# Antibody recognition of a putative Thermobacillus nucleotidyltransferase

The surface covered by this antibody Fv, on a putative nucleotidyltransferase from Thermobacillus, combines exposed strands and flanking helices, with nonpolar side chains lying among charged ones. All structures and outcomes here are computed, and none has been tested by experiment.

Target sequence: MPERILARLQALCSDTPALERLVLFGSRAKGTHKYNSDIDLAAYWNGKPPADFHSRVDDAVELYSFDLVDANAVANPLLREEIEKYGVVLYEKERQEE

Starting design: VH: EVQLVQSGPELKKPGASVKVSCKASGYTFTDRPINWVRQAPGQGLEWMGWILTFSGDPTYADDFKGRFVFSLDTSVSTAYLQISSLKAEDTAVYYCERGTILSNWGQGTLVTVSS VL: DIQVTQSPSSLSASVGDRVTITCITSTDLSFPLNWYQQKPGKVPKLLISGTSLLRPGVPSRFSGSGSGTDFTLTISSLQPEDVATYYCLQKYGPLLTFGQGTKVEIK

Structure prediction before any mutation:
Amino acid sequence: MPERILARLQALCSDTPALERLVLFGSRAKGTHKYNSDIDLAAYWNGKPPADFHSRVDDAVELYSFDLVDANAVANPLLREEIEKYGVVLYEKERQEE
Amino acid sequence: EVQLVQSGPELKKPGASVKVSCKASGYTFTDRPINWVRQAPGQGLEWMGWILTFSGDPTYADDFKGRFVFSLDTSVSTAYLQISSLKAEDTAVYYCERGTILSNWGQGTLVTVSS
Amino acid sequence: DIQVTQSPSSLSASVGDRVTITCITSTDLSFPLNWYQQKPGKVPKLLISGTSLLRPGVPSRFSGSGSGTDFTLTISSLQPEDVATYYCLQKYGPLLTFGQGTKVEIK
Repeated sequence: MPERILARLQALCSDTPALERLVLFGSRAKGTHKYNSDIDLAAYWNGKPPADFHSRVDDAVELYSFDLVDANAVANPLLREEIEKYGVVLYEKERQEE
Repeated sequence: EVQLVQSGPELKKPGASVKVSCKASGYTFTDRPINWVRQAPGQGLEWMGWILTFSGDPTYADDFKGRFVFSLDTSVSTAYLQISSLKAEDTAVYYCERGTILSNWGQGTLVTVSS
Repeated sequence: DIQVTQSPSSLSASVGDRVTITCITSTDLSFPLNWYQQKPGKVPKLLISGTSLLRPGVPSRFSGSGSGTDFTLTISSLQPEDVATYYCLQKYGPLLTFGQGTKVEIK
């Protein structure tokens, strides 16, 4: 994944208060991808995802295709393993204690 | 606050076994994997592997396949590293660490193996 | 087999010097890359995640950059409290690999 795209995604994450973590998974995280492979993203939320987040990710990744998964809603243990075992963390918010 | 508290130092003879514990608090234990990292005296950090806490599925780095076993007791939010057939070269500090970016470290457990 | 080659293995610099530490990863490695600081007798501390994301509480003189196989940690003005060993860490598939470390000392 180009450094420019990574930086754009990280900036979006920093500007999204409800986002706890963004994880790249799938072929790009495993190193089996082709040039035009989708960017598979899993987002971890504290509370409700913003309604415009999907469109802002689309802007950030420019011409790349992407999928966006709500990681908090994943029920399939095989998908959870894919995200956790093979996933690459692009952004993780520092946790605040209340 | 996230904390990882490890068991105390161990002095062992070659051929013995040791089990290091890592008790986690301040978060839901099954939400993050636990990593194990070795540092021999005066040497660099070596990632040994990790264990997925939601499933108990371990992954070992190649050099640590065999005598090194990761396990969990989720009822007490604790991860374990067991080393069997101890060798002198196993003398090191062993760290547990939470997560996929290795941001929260235990205090380390010194294991000394000497004849 | 995934390798991370960190250079230099050690350096000695004066207070105020710009210091650059490099990690070169083998082909087909995943990114981003993380940087850690370990002061003598202390546990390691995450400085930079995601190649360039400075962790809260880390002084702004630290920065990270890079892509593909070439990554750098820069200390813009070395301070006495920066005496430590620095490590990079990369994940590829389910495996993580540390660089060998760079020991930074004051002249």

Numbering is sequential along each chain, not by an antibody scheme. Antibody residues are marked heavy or light, and unmarked residues belong to the target. Each variant is built on and compared with the reference, the best design so far.

1. Heavy T30E and F54R replace a CDR-H1 threonine hydrogen-bonded to R80 through backbone and a CDR-H2 phenylalanine resting against R80, E81 and E84. The predicted grip is about the same, and neither is kept. Heavy E30 finds no lasting partner, while heavy R54 forms a salt bridge with E84 but lies against the like-charged R80. Gains and losses may cancel.

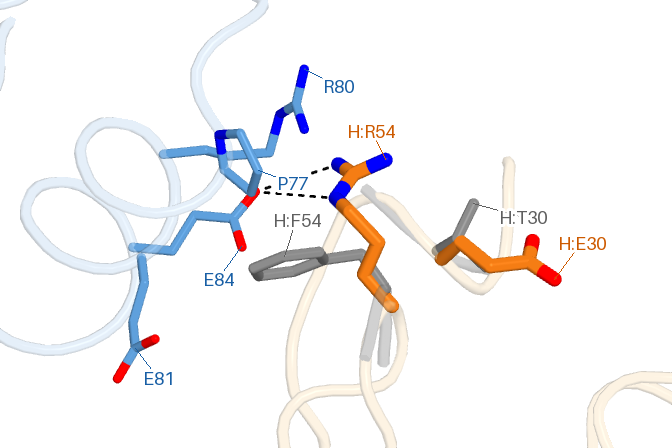
Heavy T30E and F54R near target R80, E81 and E84, with old side chains gray, new ones orange and target residues blue. Throughout, dashed lines are the polar contacts of just the one model drawn; the discussion ignores those that don't recur across predictions.

2. Heavy F54R is now paired with light P56A, which removes a CDR-L2 proline lying against E94. Predicted recognition improves, and this variant becomes the reference. Heavy R54 again pairs with E84. Backbone hydrogen bonds link light A56 to E94 and light G66 to E3, while that between heavy T30 and R80 disappears. Alanine has the amide hydrogen proline lacks, which may help, but neither substitution is isolated.

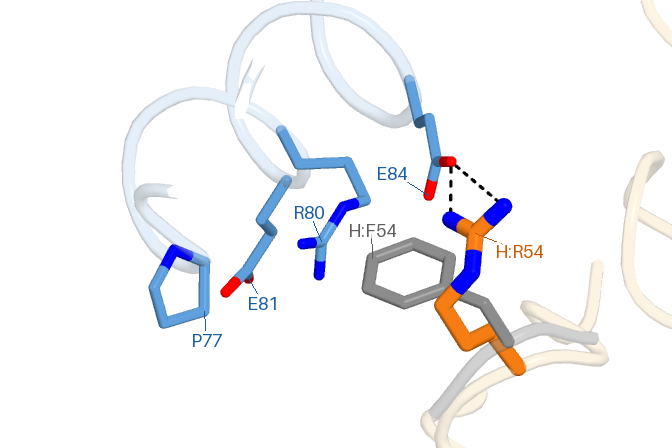
Heavy F54R beside target R80, E81 and E84.

3. Heavy T100Y alters a CDR-H3 threonine that only grazes V89. The modelled interaction strengthens, and the tyrosine is carried forward. It lies against R21, E84 and V89, although heavy I101 loses contact with E92. The broad ring probably covers valine and the aliphatic parts of the charged side chains that threonine leaves exposed.

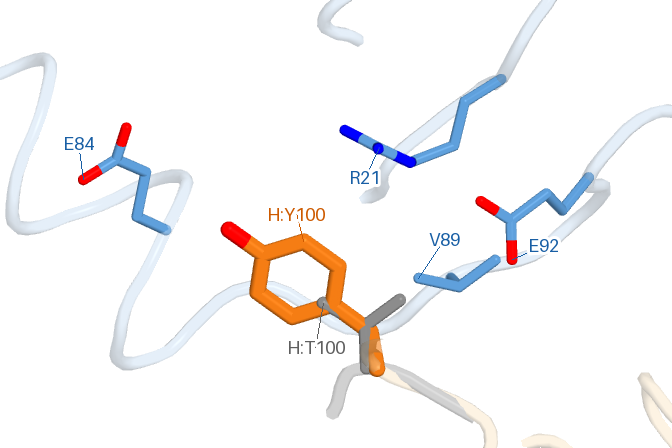
Heavy T100Y among target R21, E84, V89 and E92.

4. Light R55L removes a CDR-L2 arginine that, in the reference, leans on E94 and forms a salt bridge with it. This is predicted to reduce affinity, so arginine stays. Leucine still touches E94 but cannot pair with its charge, the likely cause of the loss. Light L53 also parts from Y91.

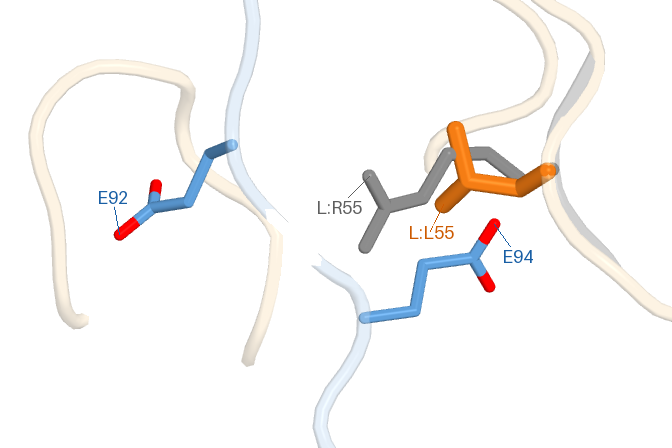
Light R55L near target E92 and E94.

5. Heavy Y100K and light P94V replace the tyrosine over R21, E84 and V89 and a CDR-L3 proline against K85 and Y86. Predicted binding suffers greatly, and both are discarded. The model yields no reliable placement, so new contacts cannot be read. Lysine near R21 or a loosened CDR-L3 could each be responsible.

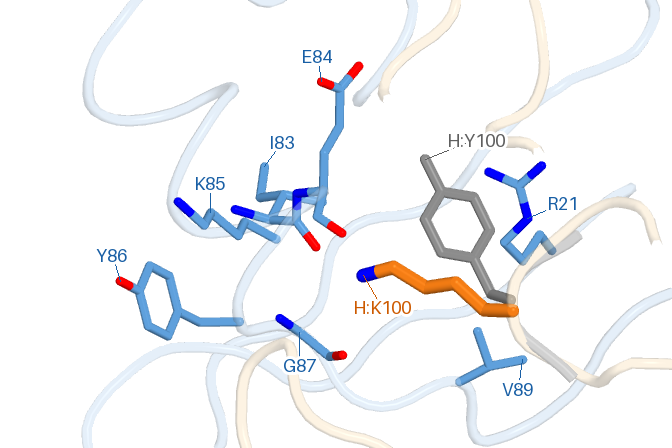
Heavy Y100K, laid onto the earlier design's pose, near target R21, E84 and V89.

6. Heavy R32Y removes a CDR-H1 arginine that pairs with E92 but presses against the like-charged R21; light F31L shrinks a CDR-L1 residue touching A29 and V88. A gain in affinity is expected, and both enter the reference. The new side chains make only faint contact. Elsewhere, heavy I101 regains E92 and light Y92 engages K30, side chain and backbone, while contacts with M1, R80 and Y91 are lost. The benefit may be indirect and cannot be assigned to either substitution.

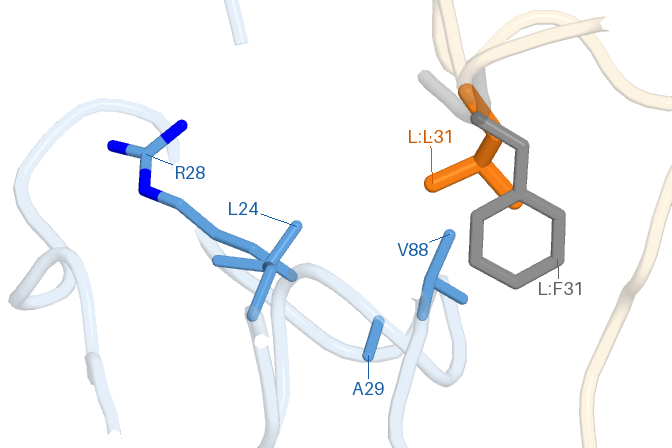
Light F31L near target L24, R28, A29 and V88.

7. Heavy D31Y and Y32R change CDR-H1 neighbors that both skim R21, the latter also E92. The computed grip is about the same, and the reference stands. Heavy Y31 remains peripheral. Heavy R32 recovers both its E92 salt bridge and its closeness to R21, while heavy I101 loses E92. Attraction and repulsion may roughly balance here.

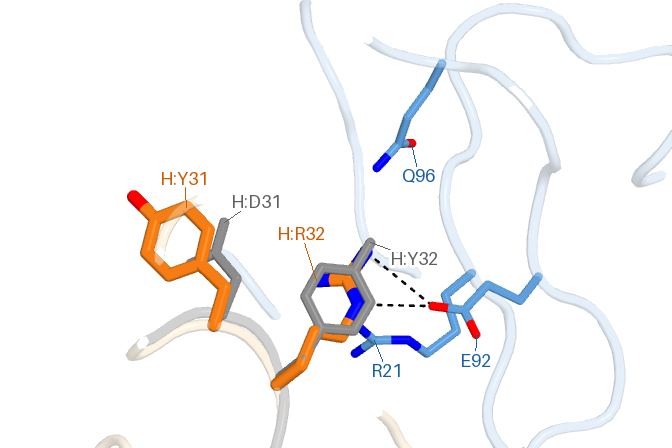
Heavy D31Y and Y32R near target R21 and E92.

8. Light L53I and G93S alter a CDR-L2 leucine against Q10 and a CDR-L3 glycine close to A29, K85 and Y86. Predicted recognition deteriorates sharply, and neither is retained. Light I53 now meets H54 and light S93 meets L63, outside the original site, and contacts with E3, K30 and G31 vanish. The antibody appears displaced, perhaps because the original fit cannot accommodate isoleucine's branching or a side chain in place of glycine.

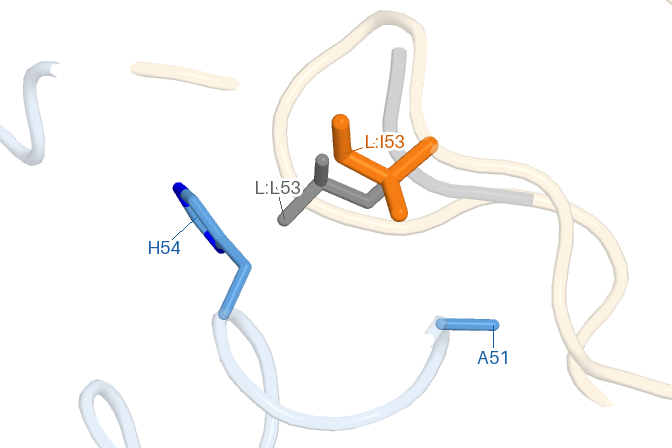
Light L53I near target A51 and H54, with the old binder laid onto the new pose.

9. Light L29N and A56R change a CDR-L1 leucine that touches G31 and bonds backbone to backbone with M1, and the alanine bonded to E94. The modelled interaction persists essentially unaltered, and the reference is unchanged. Light N29 merely brushes R28 and H33, but light S30 takes over the M1 bond and light L31 settles against A29 and V88. Light R56 keeps the E94 bond and reaches the backbone of R95. These edges seem able to trade contacts.

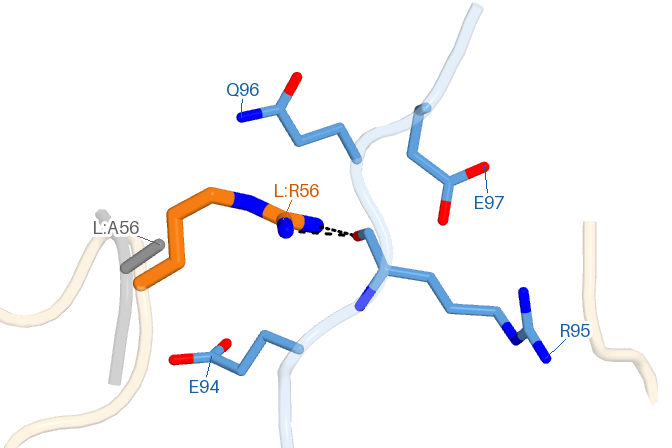
Light A56R beside target E94 and R95.

10. Heavy T59K, in CDR-H2, replaces a residue at the fringe of K85, and light L31V one in slight contact with L24, R28 and A29. The pair is predicted to reduce affinity greatly and is dropped. No dependable pose emerges, and such faint original contacts do not explain the result. Repulsion from K85 and a poor fit for valine are both possible.

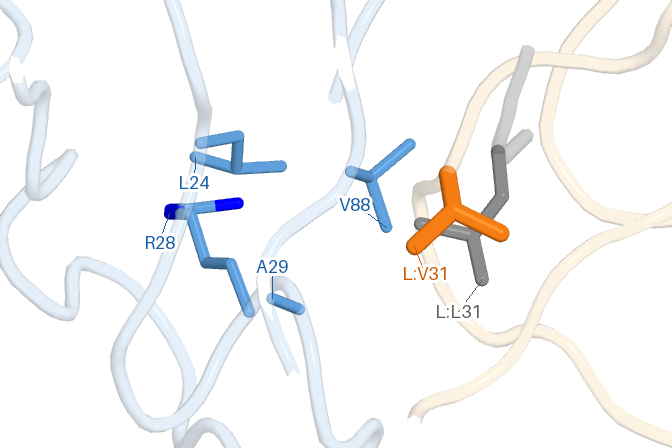
Light L31V near target L24, R28, A29 and V88.

11. Heavy G26A changes a CDR-H1 glycine just within reach of R95, and heavy Y100F removes the hydroxyl from the ring over R21, E84 and V89. The pair appears binding-neutral in the prediction and is not adopted. Heavy A26 has no stable contact, while phenylalanine keeps tyrosine's partners. The ring therefore seems to matter more than the hydroxyl.

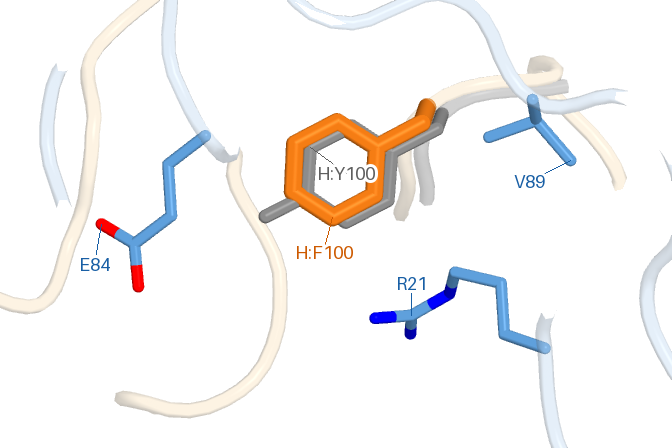
Heavy Y100F among target R21, E84 and V89.

12. Light P32E and A56G replace a CDR-L1 proline seated on V88 and L90 and the alanine bonded to E94. A loss in affinity is expected, so the reference holds. Glycine preserves the backbone bond, but glutamate touches only V88. Light Y92 releases K30, though light L53 regains Y91. A charge on this nonpolar patch is a plausible cause, although glycine's flexibility may contribute.

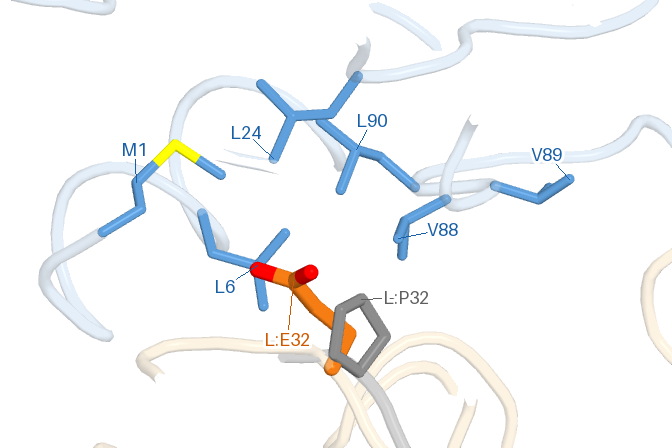
Light P32E near target L6, V88 and L90.

13. Light L53A shortens the leucine resting on Q10. The predicted grip is worse, and leucine is retained. Alanine hardly reaches Q10, which suggests that leucine's bulk usefully covers this part of the helix.

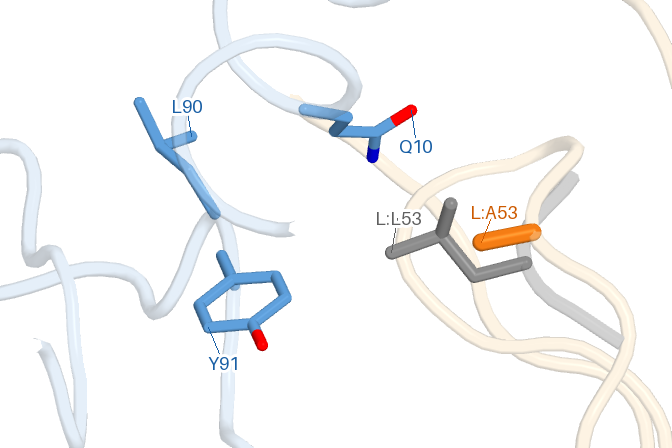
Light L53A near target Q10, L90 and Y91.

14. Heavy Y100N and light A56P replace the ring over R21, E84 and V89 and the alanine bonded to E94. Predicted recognition deteriorates, and both are set aside. Asparagine touches V89 and bonds to the backbone of G87 but leaves R21 and E84. Proline contacts E94 without the hydrogen bond. Nearby residues gain contacts with R21, M1 and V88 and lose G31. Each substitution undoes a feature of an earlier gain, so either may be costly.

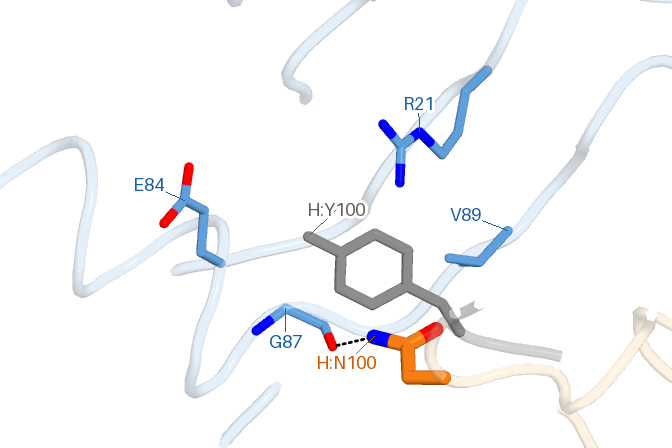
Heavy Y100N among target R21, E84, G87 and V89.

15. Heavy I101M and light G50R alter a CDR-H3 isoleucine against V89 and E92 and a CDR-L2 glycine whose backbone bonds to Q10. The modelled interaction weakens greatly, and neither is kept. Methionine retains only V89. Arginine lies along L90 and Y91 and bonds to the L90 backbone, but light P32 loses L90 and the backbone bonds with Q10, E3 and E94 disappear. Its bulk may pry the light chain away, though methionine's share is unknown.

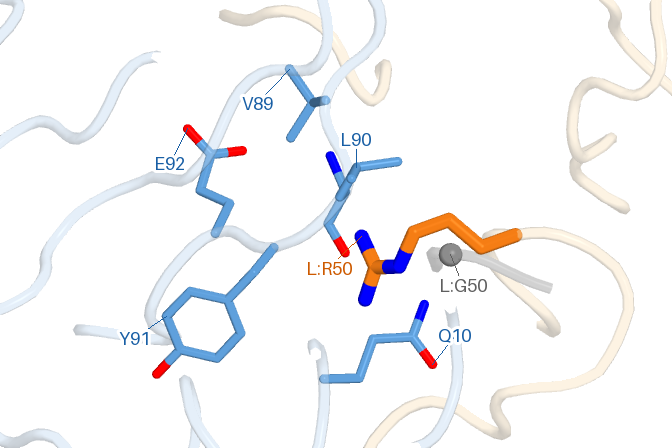
Light G50R near target Q10, L90 and Y91.

The best design overall is variant 6, which carries heavy R32Y, F54R and T100Y with light F31L and P56A. Its interface is confidently modelled, and its predicted binding is far better than that of the starting design.

Final design: VH: EVQLVQSGPELKKPGASVKVSCKASGYTFTDYPINWVRQAPGQGLEWMGWILTRSGDPTYADDFKGRFVFSLDTSVSTAYLQISSLKAEDTAVYYCERGYILSNWGQGTLVTVSS VL: DIQVTQSPSSLSASVGDRVTITCITSTDLSLPLNWYQQKPGKVPKLLISGTSLLRAGVPSRFSGSGSGTDFTLTISSLQPEDVATYYCLQKYGPLLTFGQGTKVEIK

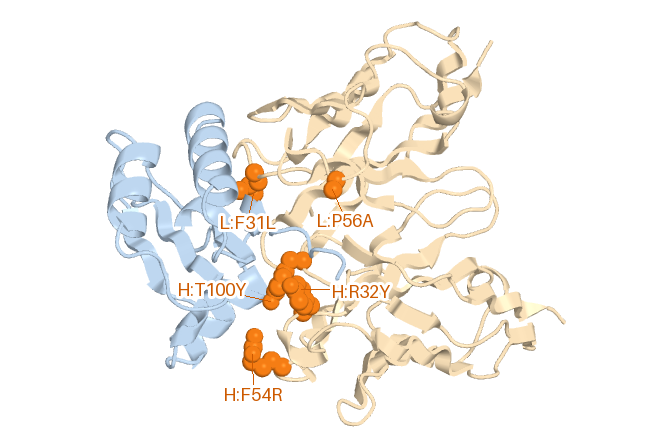
The whole final complex, with the target pale blue, the binder pale orange and side chains that differ from the start as orange spheres.

On this target, the predictions favor nonpolar cover for the strand at V88 to L90: an aromatic ring at heavy 100, isoleucine at heavy 101 and proline at light 32. At the edges they favor leucine at light 53 against Q10 and arginine at light 55 for E94. Single substitutions support the choices at heavy 100, light 53 and light 55; the rest is less certain. The best design also pairs heavy R54 with E84 and heavy D57 with K85, flanks K85 with heavy W50 and light P94, and leaves a backbone amide available at light 56.

The predictions argue against shrinking light 53 or removing the charge at light 55. Paired substitutions also caution against a polar, nonaromatic residue at heavy 100, a charge at light 32, added bulk at light G50 or G93, and lysine at heavy 59, near K85.